Engineer: The surface this 92-residue minibinder covers takes in an N-terminal strand, neighboring helices and a glycine-rich loop of a haloacid dehalogenase from candidate phyla bacteria.

The target is: MITPEAIISDADGTLVDTLHLIRHGQYETAMTYLTQKGVDPVHVPDYETYEALLNQTVGGSARDTLEKTVTLLYRDQPHHLQGLDFDELHEIS

The starting binder is: QSYSYYAVEISIEEDGKIRNILVLFRMPKDEPTAEINFEVNGRKFILKYDKKKGEVTVRVENSSSKISAILFRLNKLVAELAKKLIEEKLNQ

Predicted starting complex, target first:
């Protein structure tokens, strides 16, 4: 267990810009990965759809929110999850 | 040294108002857990991250507040840009 140096911010204006960067950056990386793994473009969500599902994944998990969000996105078509490697996705991030 | 980079978005509901806190940190890739103790507006927080479980927990002094957290794994470039954005705003 380590105590890393951390940067903490509670300023509203800073949070809006920084969170947009973080959320959108995660979305772009994930969607590029899905496309590389052969998911048909008609099944790749837009950012607004992704963000809505991301907001449903709050709280602790066995993996980061990216894995939960993608799993939730395809819960009714789980064959799109076949062949995905979330450890690989985390490494390219 | 190889690092993993993270952001945690903490949401606190108090008096019908939601307050957000952003915590940026990094860990050596071979480290399994992190603990960050910090203070915001006179309140003490403990953030713990377990990489193997993918679990983040946040506790606050006087734990009656409603708290939730979202963890993001960041690439290095996003982490560095996020750090610069925060530092520029704090220096205004």

Analyst: All structures and binding outcomes here are computed predictions, not measurements. The binder's second strand pairs with the target's strand, while its sixth strand and helix meet the target's helices. Each mutant is built on and compared with the reference, the best design so far.

Engineer: Suppose the binder carries the replacements Thr33 to Val and Ile70 to Ser. Is it poorer?

Analyst: Yes, it is predicted to be poorer. Thr33 lies against target Met1, and Ile70 against target Val58 and Thr65. Serine may offer too little nonpolar surface, but the mutant cannot be placed reliably.

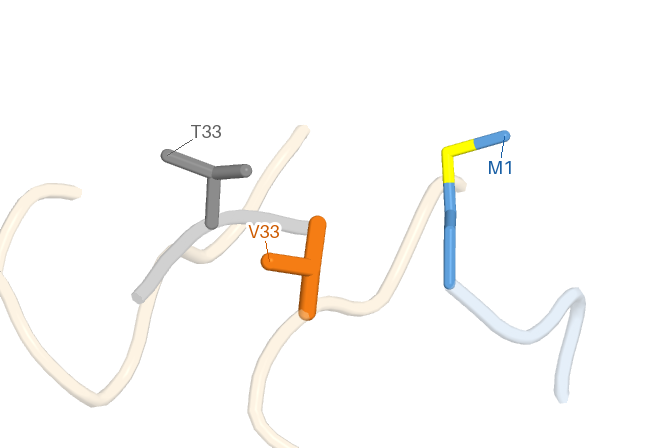
Thr33 to Val beside target Met1, with the old side chain gray, the new orange and the target blue. The close-ups each come from a single predicted structure, whose polar contacts are dashed; the text follows the consensus of the predictions, so the two can differ.

Engineer: How should Phe72 to Tyr with Asn75 to Ser rank?

Analyst: Far below the reference in predicted binding. Phe72 nestles among target Ile22, Arg23, Gln26 and Leu54, and Asn75 meets target Ser93. With no dependable pose, neither replacement can be singled out.

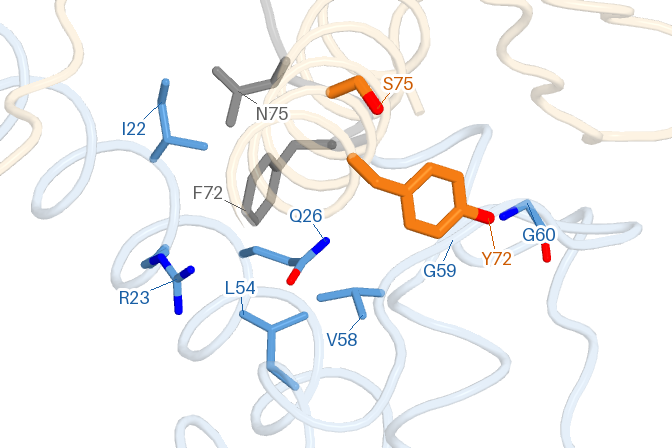
Phe72 to Tyr and Asn75 to Ser, overlaid on the earlier pose near target Ile22, Arg23 and Gln26.

Engineer: Do Ile70 to Val and Arg73 to Asn make a better binder?

Analyst: No, a worse one is predicted, with its placement uncertain. Valine shortens the side chain facing target Val58, and neutral asparagine cannot keep Arg73's salt bridge to target Glu91. Either could matter.

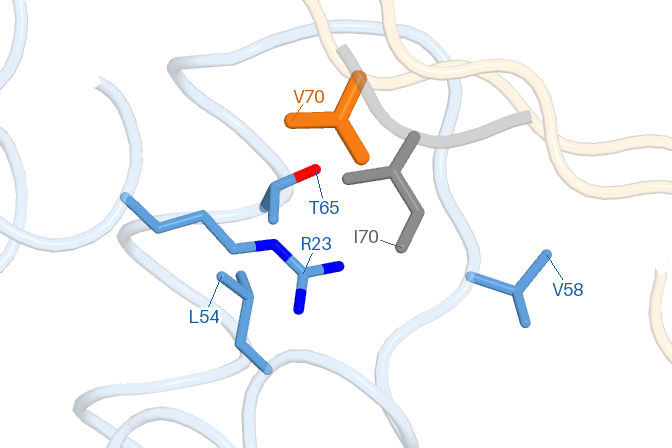
Ile70 to Val near target Val58 and Thr65.

Engineer: Suppose we have Leu71 to Val and Leu85 to Met. Is binding poorer?

Analyst: No, it is expected to be about as good, and the reference stays. Binder position 71 loses a backbone hydrogen bond to target Thr65, while flexible Met85 settles against target Asp17 and Thr18. The pose and strand pairing also shift.

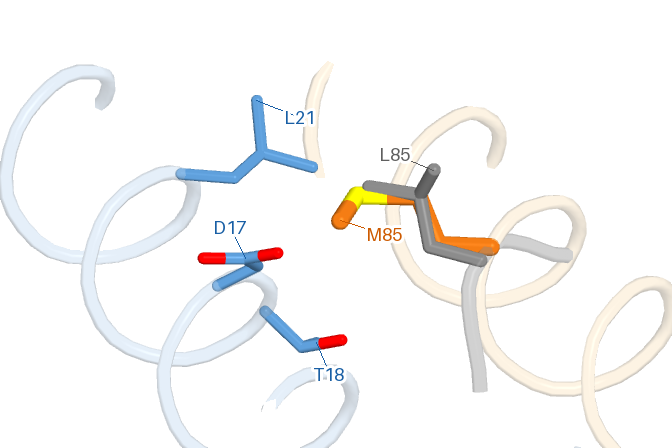
Leu85 to Met near target Asp17, Thr18 and Leu21.

Engineer: Where does Ile36 to Ala with Leu71 to Gln rank?

Analyst: Below the reference, by prediction. Ile36 covers target Pro4 and Ala6, and Leu71's backbone bonds to target Thr65. Alanine may leave that nonpolar patch uncovered, though the new contacts are uncertain.

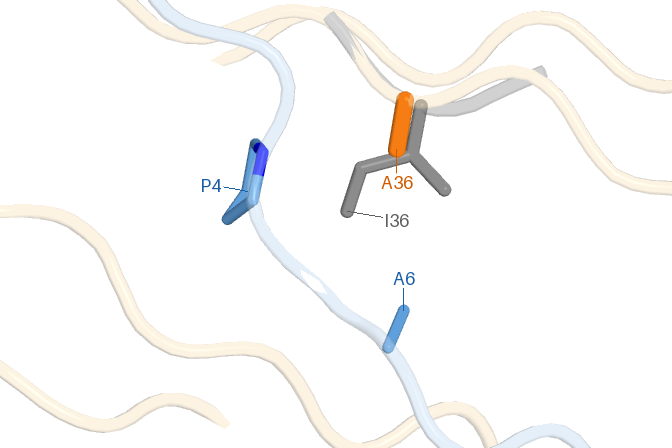
Ile36 to Ala, overlaid on the earlier pose near target Pro4 and Ala6.

Engineer: Do Ala7 to Pro and Leu22 to Val improve binding?

Analyst: No, it is computed to be far worse, without a trustworthy pose. Binder Leu22 pairs with the target's strand and reaches its Leu15, Thr18 and Ile22. Valine has less reach, and proline, lacking a backbone NH, may disrupt the binder's first strand.

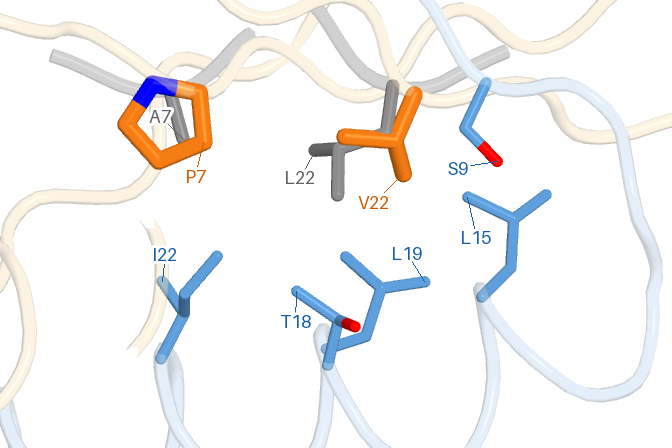
Leu22 to Val and Ala7 to Pro, overlaid on the earlier pose near target Leu15, Thr18 and Ile22.

Engineer: Would Ala7 to Arg with Phe25 to Tyr be poorer?

Analyst: Yes, far poorer in the prediction. Ala7 grazes target Ile22, and Phe25 rests on target Pro4 and Ala6. Added bulk and polarity may suit these spots badly, but no reliable structure shows it.

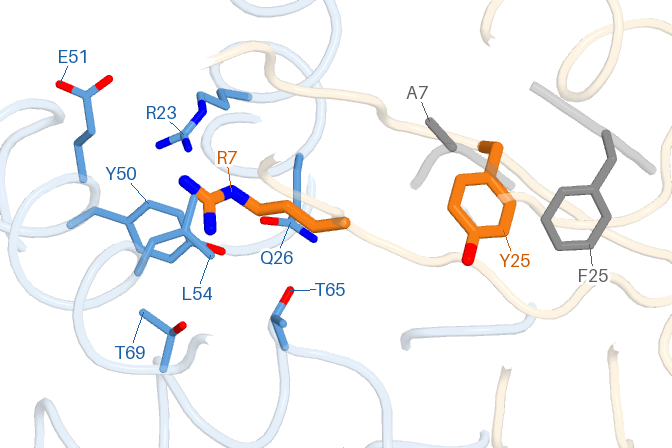
Phe25 to Tyr and Ala7 to Arg, overlaid on the earlier pose with target Arg23, Gln26 and Leu54.

Engineer: How does Ala69 to Val with Phe72 to Tyr rank?

Analyst: Above the reference in predicted binding, so both carry forward. Ala69 only brushes target Gly59, whereas Val69 sits against target Ala62. Tyr72 keeps the ring against target Ile22 and adds a hydrogen bond to target Arg23. Since the Ser75 mutant also has this tyrosine, the accompanying replacement seems to matter.

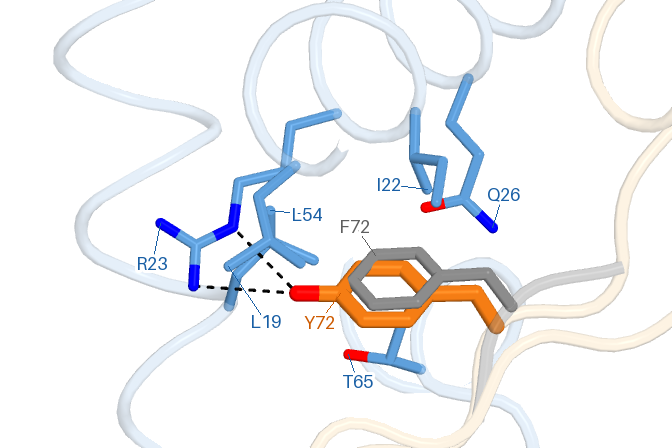
Phe72 to Tyr among target Leu19, Ile22, Arg23 and Gln26.

Engineer: Do Ile36 to Val and Ile70 to Lys make it better?

Analyst: Yes, they are predicted to, and this becomes the reference. Val36 touches target Ala6 as well as Pro4. Binder position 70 trades target Val58 for Leu54, so lysine's long stem may be useful despite its charge lying near the target's positive Arg23.

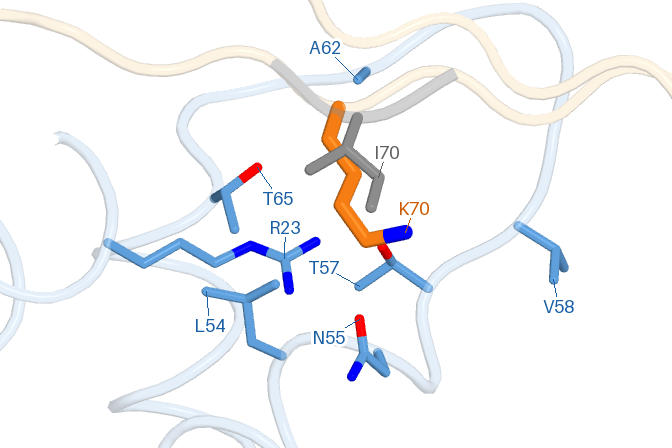
Ile70 to Lys near target Arg23, Leu54 and Val58.

Engineer: Suppose Ala7 to Ser and Phe38 to Ile are present. Is it poorer?

Analyst: Yes, modelled binding is far poorer. Ser7 still skims target Ile22, and Ile38 still meets target Ile8. Binder Val56 slips from target Ala62 to Gly60, but the contacts do not explain so large a drop.

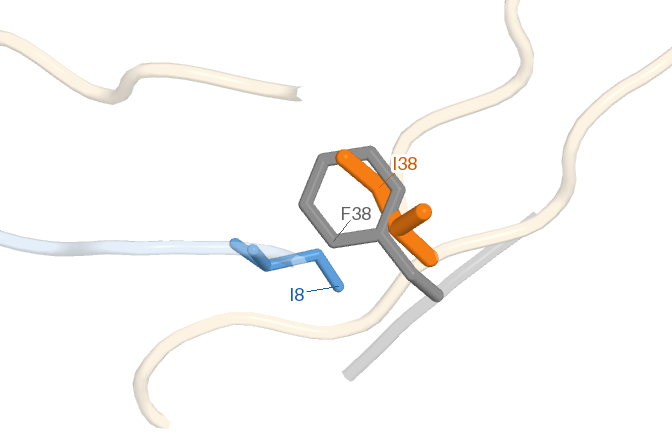
Phe38 to Ile beside target Ile8.

Engineer: Where should Asn37 to Glu with Asn75 to Pro rank?

Analyst: Above the reference, as computed, and both are kept. Glu37 reaches target Met1, where asparagine has no steady partner. Pro75 retains the contact with target Ser93 and may stiffen the binder's loop. Binder Val56 moves to target Gly60 here too, so that shift alone says little.

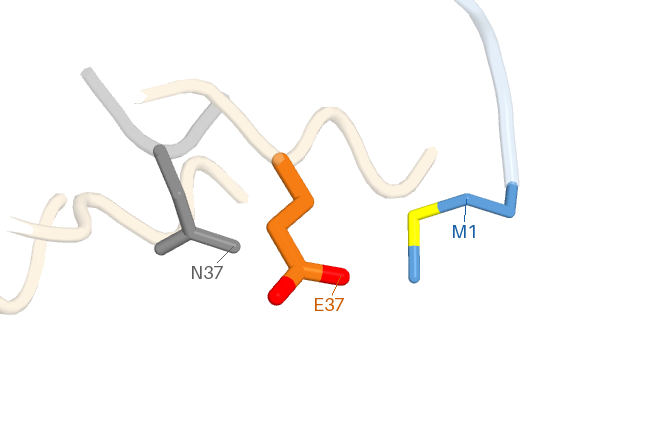
Asn37 to Glu beside target Met1.

Engineer: Do Arg73 to Val and Leu90 to Ile help?

Analyst: No, predicted binding is far worse. Val73 still touches target His90 but loses the hydrogen bond to its backbone and the salt bridge to target Glu91. Those losses are plausible causes, although Ile90, marginal at the interface like the leucine, could also affect the binder.

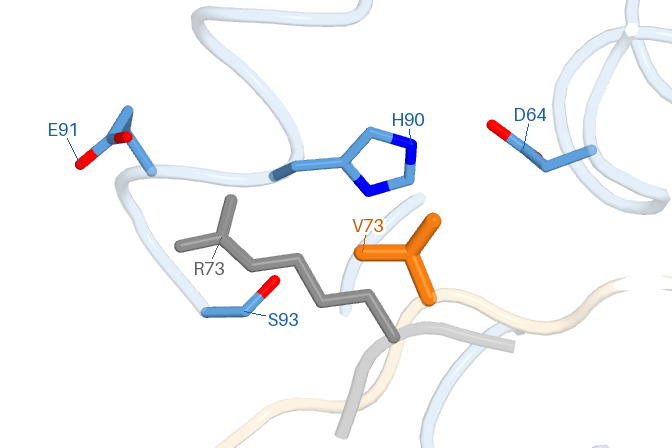
Arg73 to Val near target His90 and Glu91.

Engineer: Would Lys70 to Gly with Leu85 to Met bind more poorly?

Analyst: Yes, far more poorly by prediction, with no settled pose. In the current reference, Lys70 hydrogen-bonds to target Thr57 and the backbone of target Leu54. Glycine removes that side chain and may loosen the strand. It is the likelier cause, since Met85 appears tolerated alongside Val71.

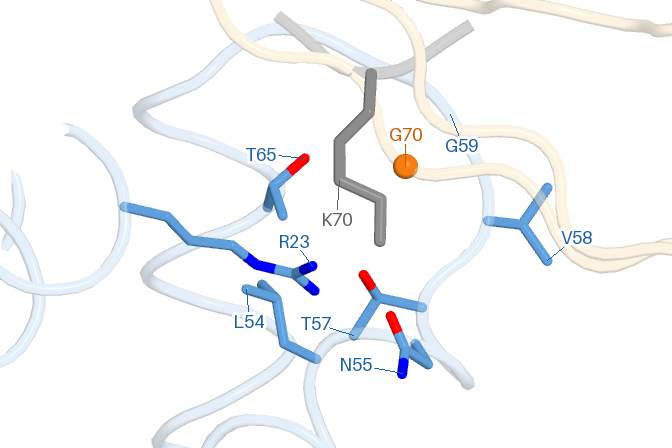
Lys70 to Gly near target Leu54 and Thr57.

Engineer: How does Asn20 to His with Glu35 to Ile rank?

Analyst: Far below the reference in modelled binding. Both keep their backbone bonds, to target Asp10 and Ile2 respectively, and His20 adds contact with target Leu15. These contacts leave the decline unexplained.

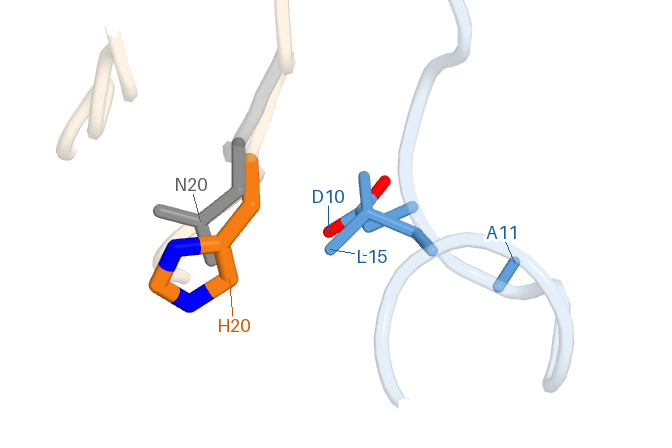
Asn20 to His near target Asp10 and Leu15.

Engineer: Do Leu81 to Lys and Glu87 to Gly make a better binder?

Analyst: No, a far worse one is expected. Lys81 presses more closely on target Leu21, and Gly87 loses a faint contact with target Glu5. Charge beside a nonpolar residue may be costly, and glycine may destabilize the binder's helix.

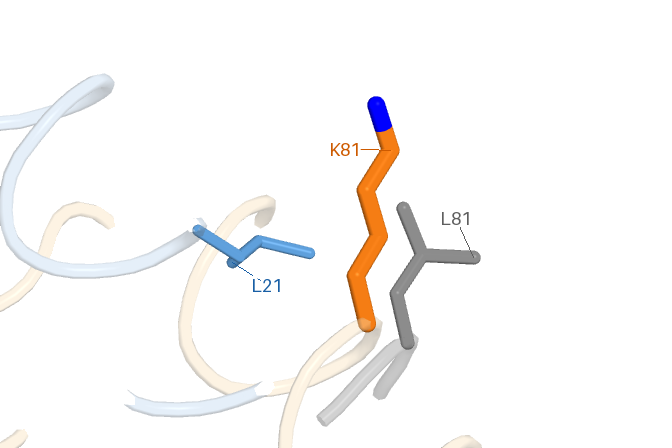
Leu81 to Lys beside target Leu21.

Engineer: Suppose it has Phe25 to Ala and Glu37 to Lys. Is it poorer?

Analyst: Yes, it is predicted to be. Ala25, like the phenylalanine, only skims the target, while Lys37 and binder Glu35 both lose target Met1. A looser hold on the target's N-terminus may contribute.

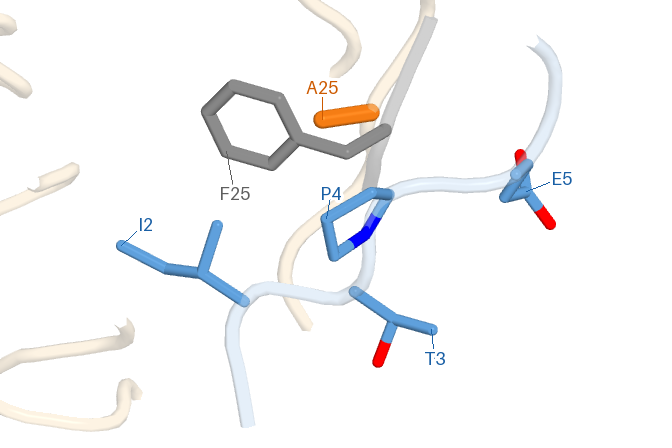
Phe25 to Ala near target Ile2, Thr3, Pro4 and Glu5.

Engineer: Where does Val36 to Ile with Lys70 to Thr rank?

Analyst: Far below the reference, as computed, and its pose is unresolved. Ile36 restores the starting residue by target Pro4. Threonine probably cannot match lysine's reach to target Leu54 and Thr57, consistent with the other short side chains there.

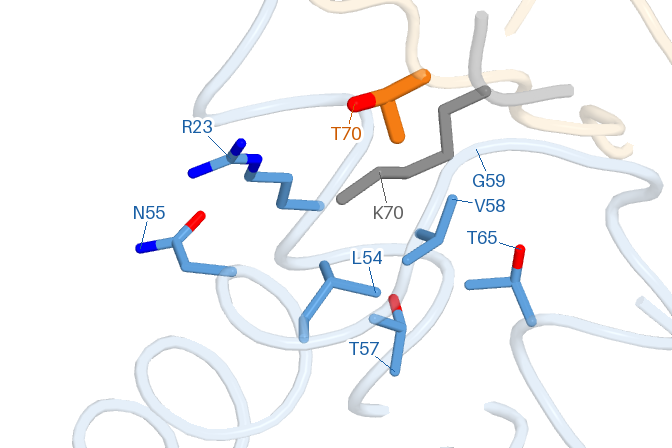
Lys70 to Thr near target Leu54 and Thr57.

Engineer: Do Val69 to Glu and Val78 to Ile improve it?

Analyst: No, predicted binding is far worse. Val69 pairs with the backbone of target Gly59, and Val78 rests on target Ile22. Glutamate favors strands less and isoleucine might crowd its neighbor, but no reliable pose supports either explanation.

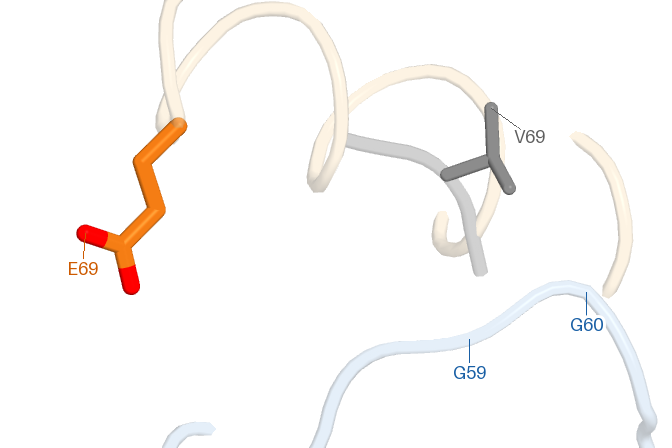
Val69 to Glu, overlaid on the earlier pose near target Gly59 and Gly60.

Engineer: Would Val23 to Ala with Leu85 to Phe be poorer?

Analyst: Yes, it is modelled as far poorer. Ala23 hardly reaches target Ile7, which valine covers. Phe85 gains contact with target Asp17 and Thr18, but binder Lys70 and Leu71 lose bonds to the backbones of target Leu54 and Gly59. The losses may outweigh the gain.

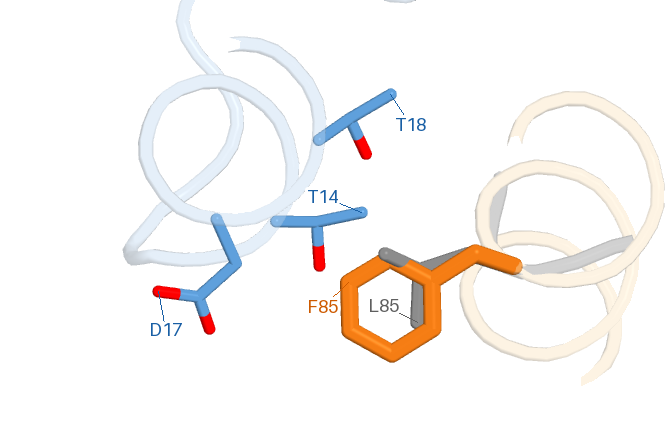
Leu85 to Phe near target Thr14, Asp17 and Thr18.

Engineer: Which design is best overall?

Analyst: The one carrying Ile36 to Val, Asn37 to Glu, Ala69 to Val, Ile70 to Lys, Phe72 to Tyr and Asn75 to Pro. It is predicted to bind far better than the start, with a confidently modelled interface.

Its sequence is: QSYSYYAVEISIEEDGKIRNILVLFRMPKDEPTAEVEFEVNGRKFILKYDKKKGEVTVRVENSSSKISVKLYRLPKLVAELAKKLIEEKLNQ

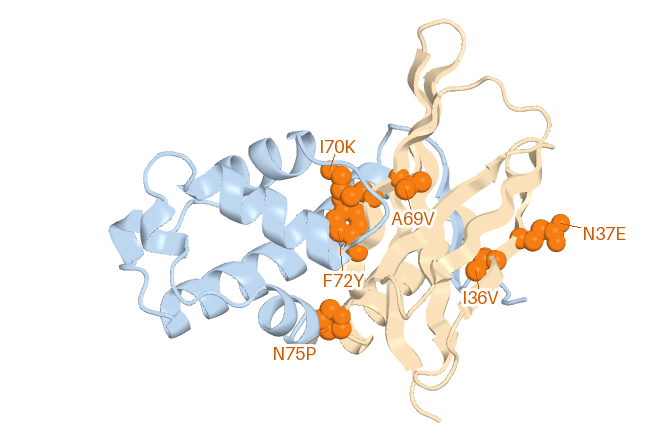
The final complex, with the target pale blue, the binder pale orange and the changed side chains as orange spheres.

Engineer: What does this target want from a binder?

Analyst: The predictions favor backbone pairing with both its N-terminal strand and its Gly59 and Gly60 loop. Nonpolar binder Leu22, Val23, Val36, Leu74, Val78 and Ile86 cover the target's N-terminal stretch and the helix bearing Ile22. In the binder's sixth strand, they favor valine at 69, long lysine at 70, a hydrogen-bonding aromatic at 72 and arginine at 73 facing target Glu91, with Glu37 and Pro75 elsewhere on the binder.

They disfavor mutants with short side chains at binder position 70, no positive charge at 73, trimmed side chains at 22 or 23, alanine at 36, proline in the first strand or glycine in the helix. Because the replacements come in pairs, each single-position preference remains an inference.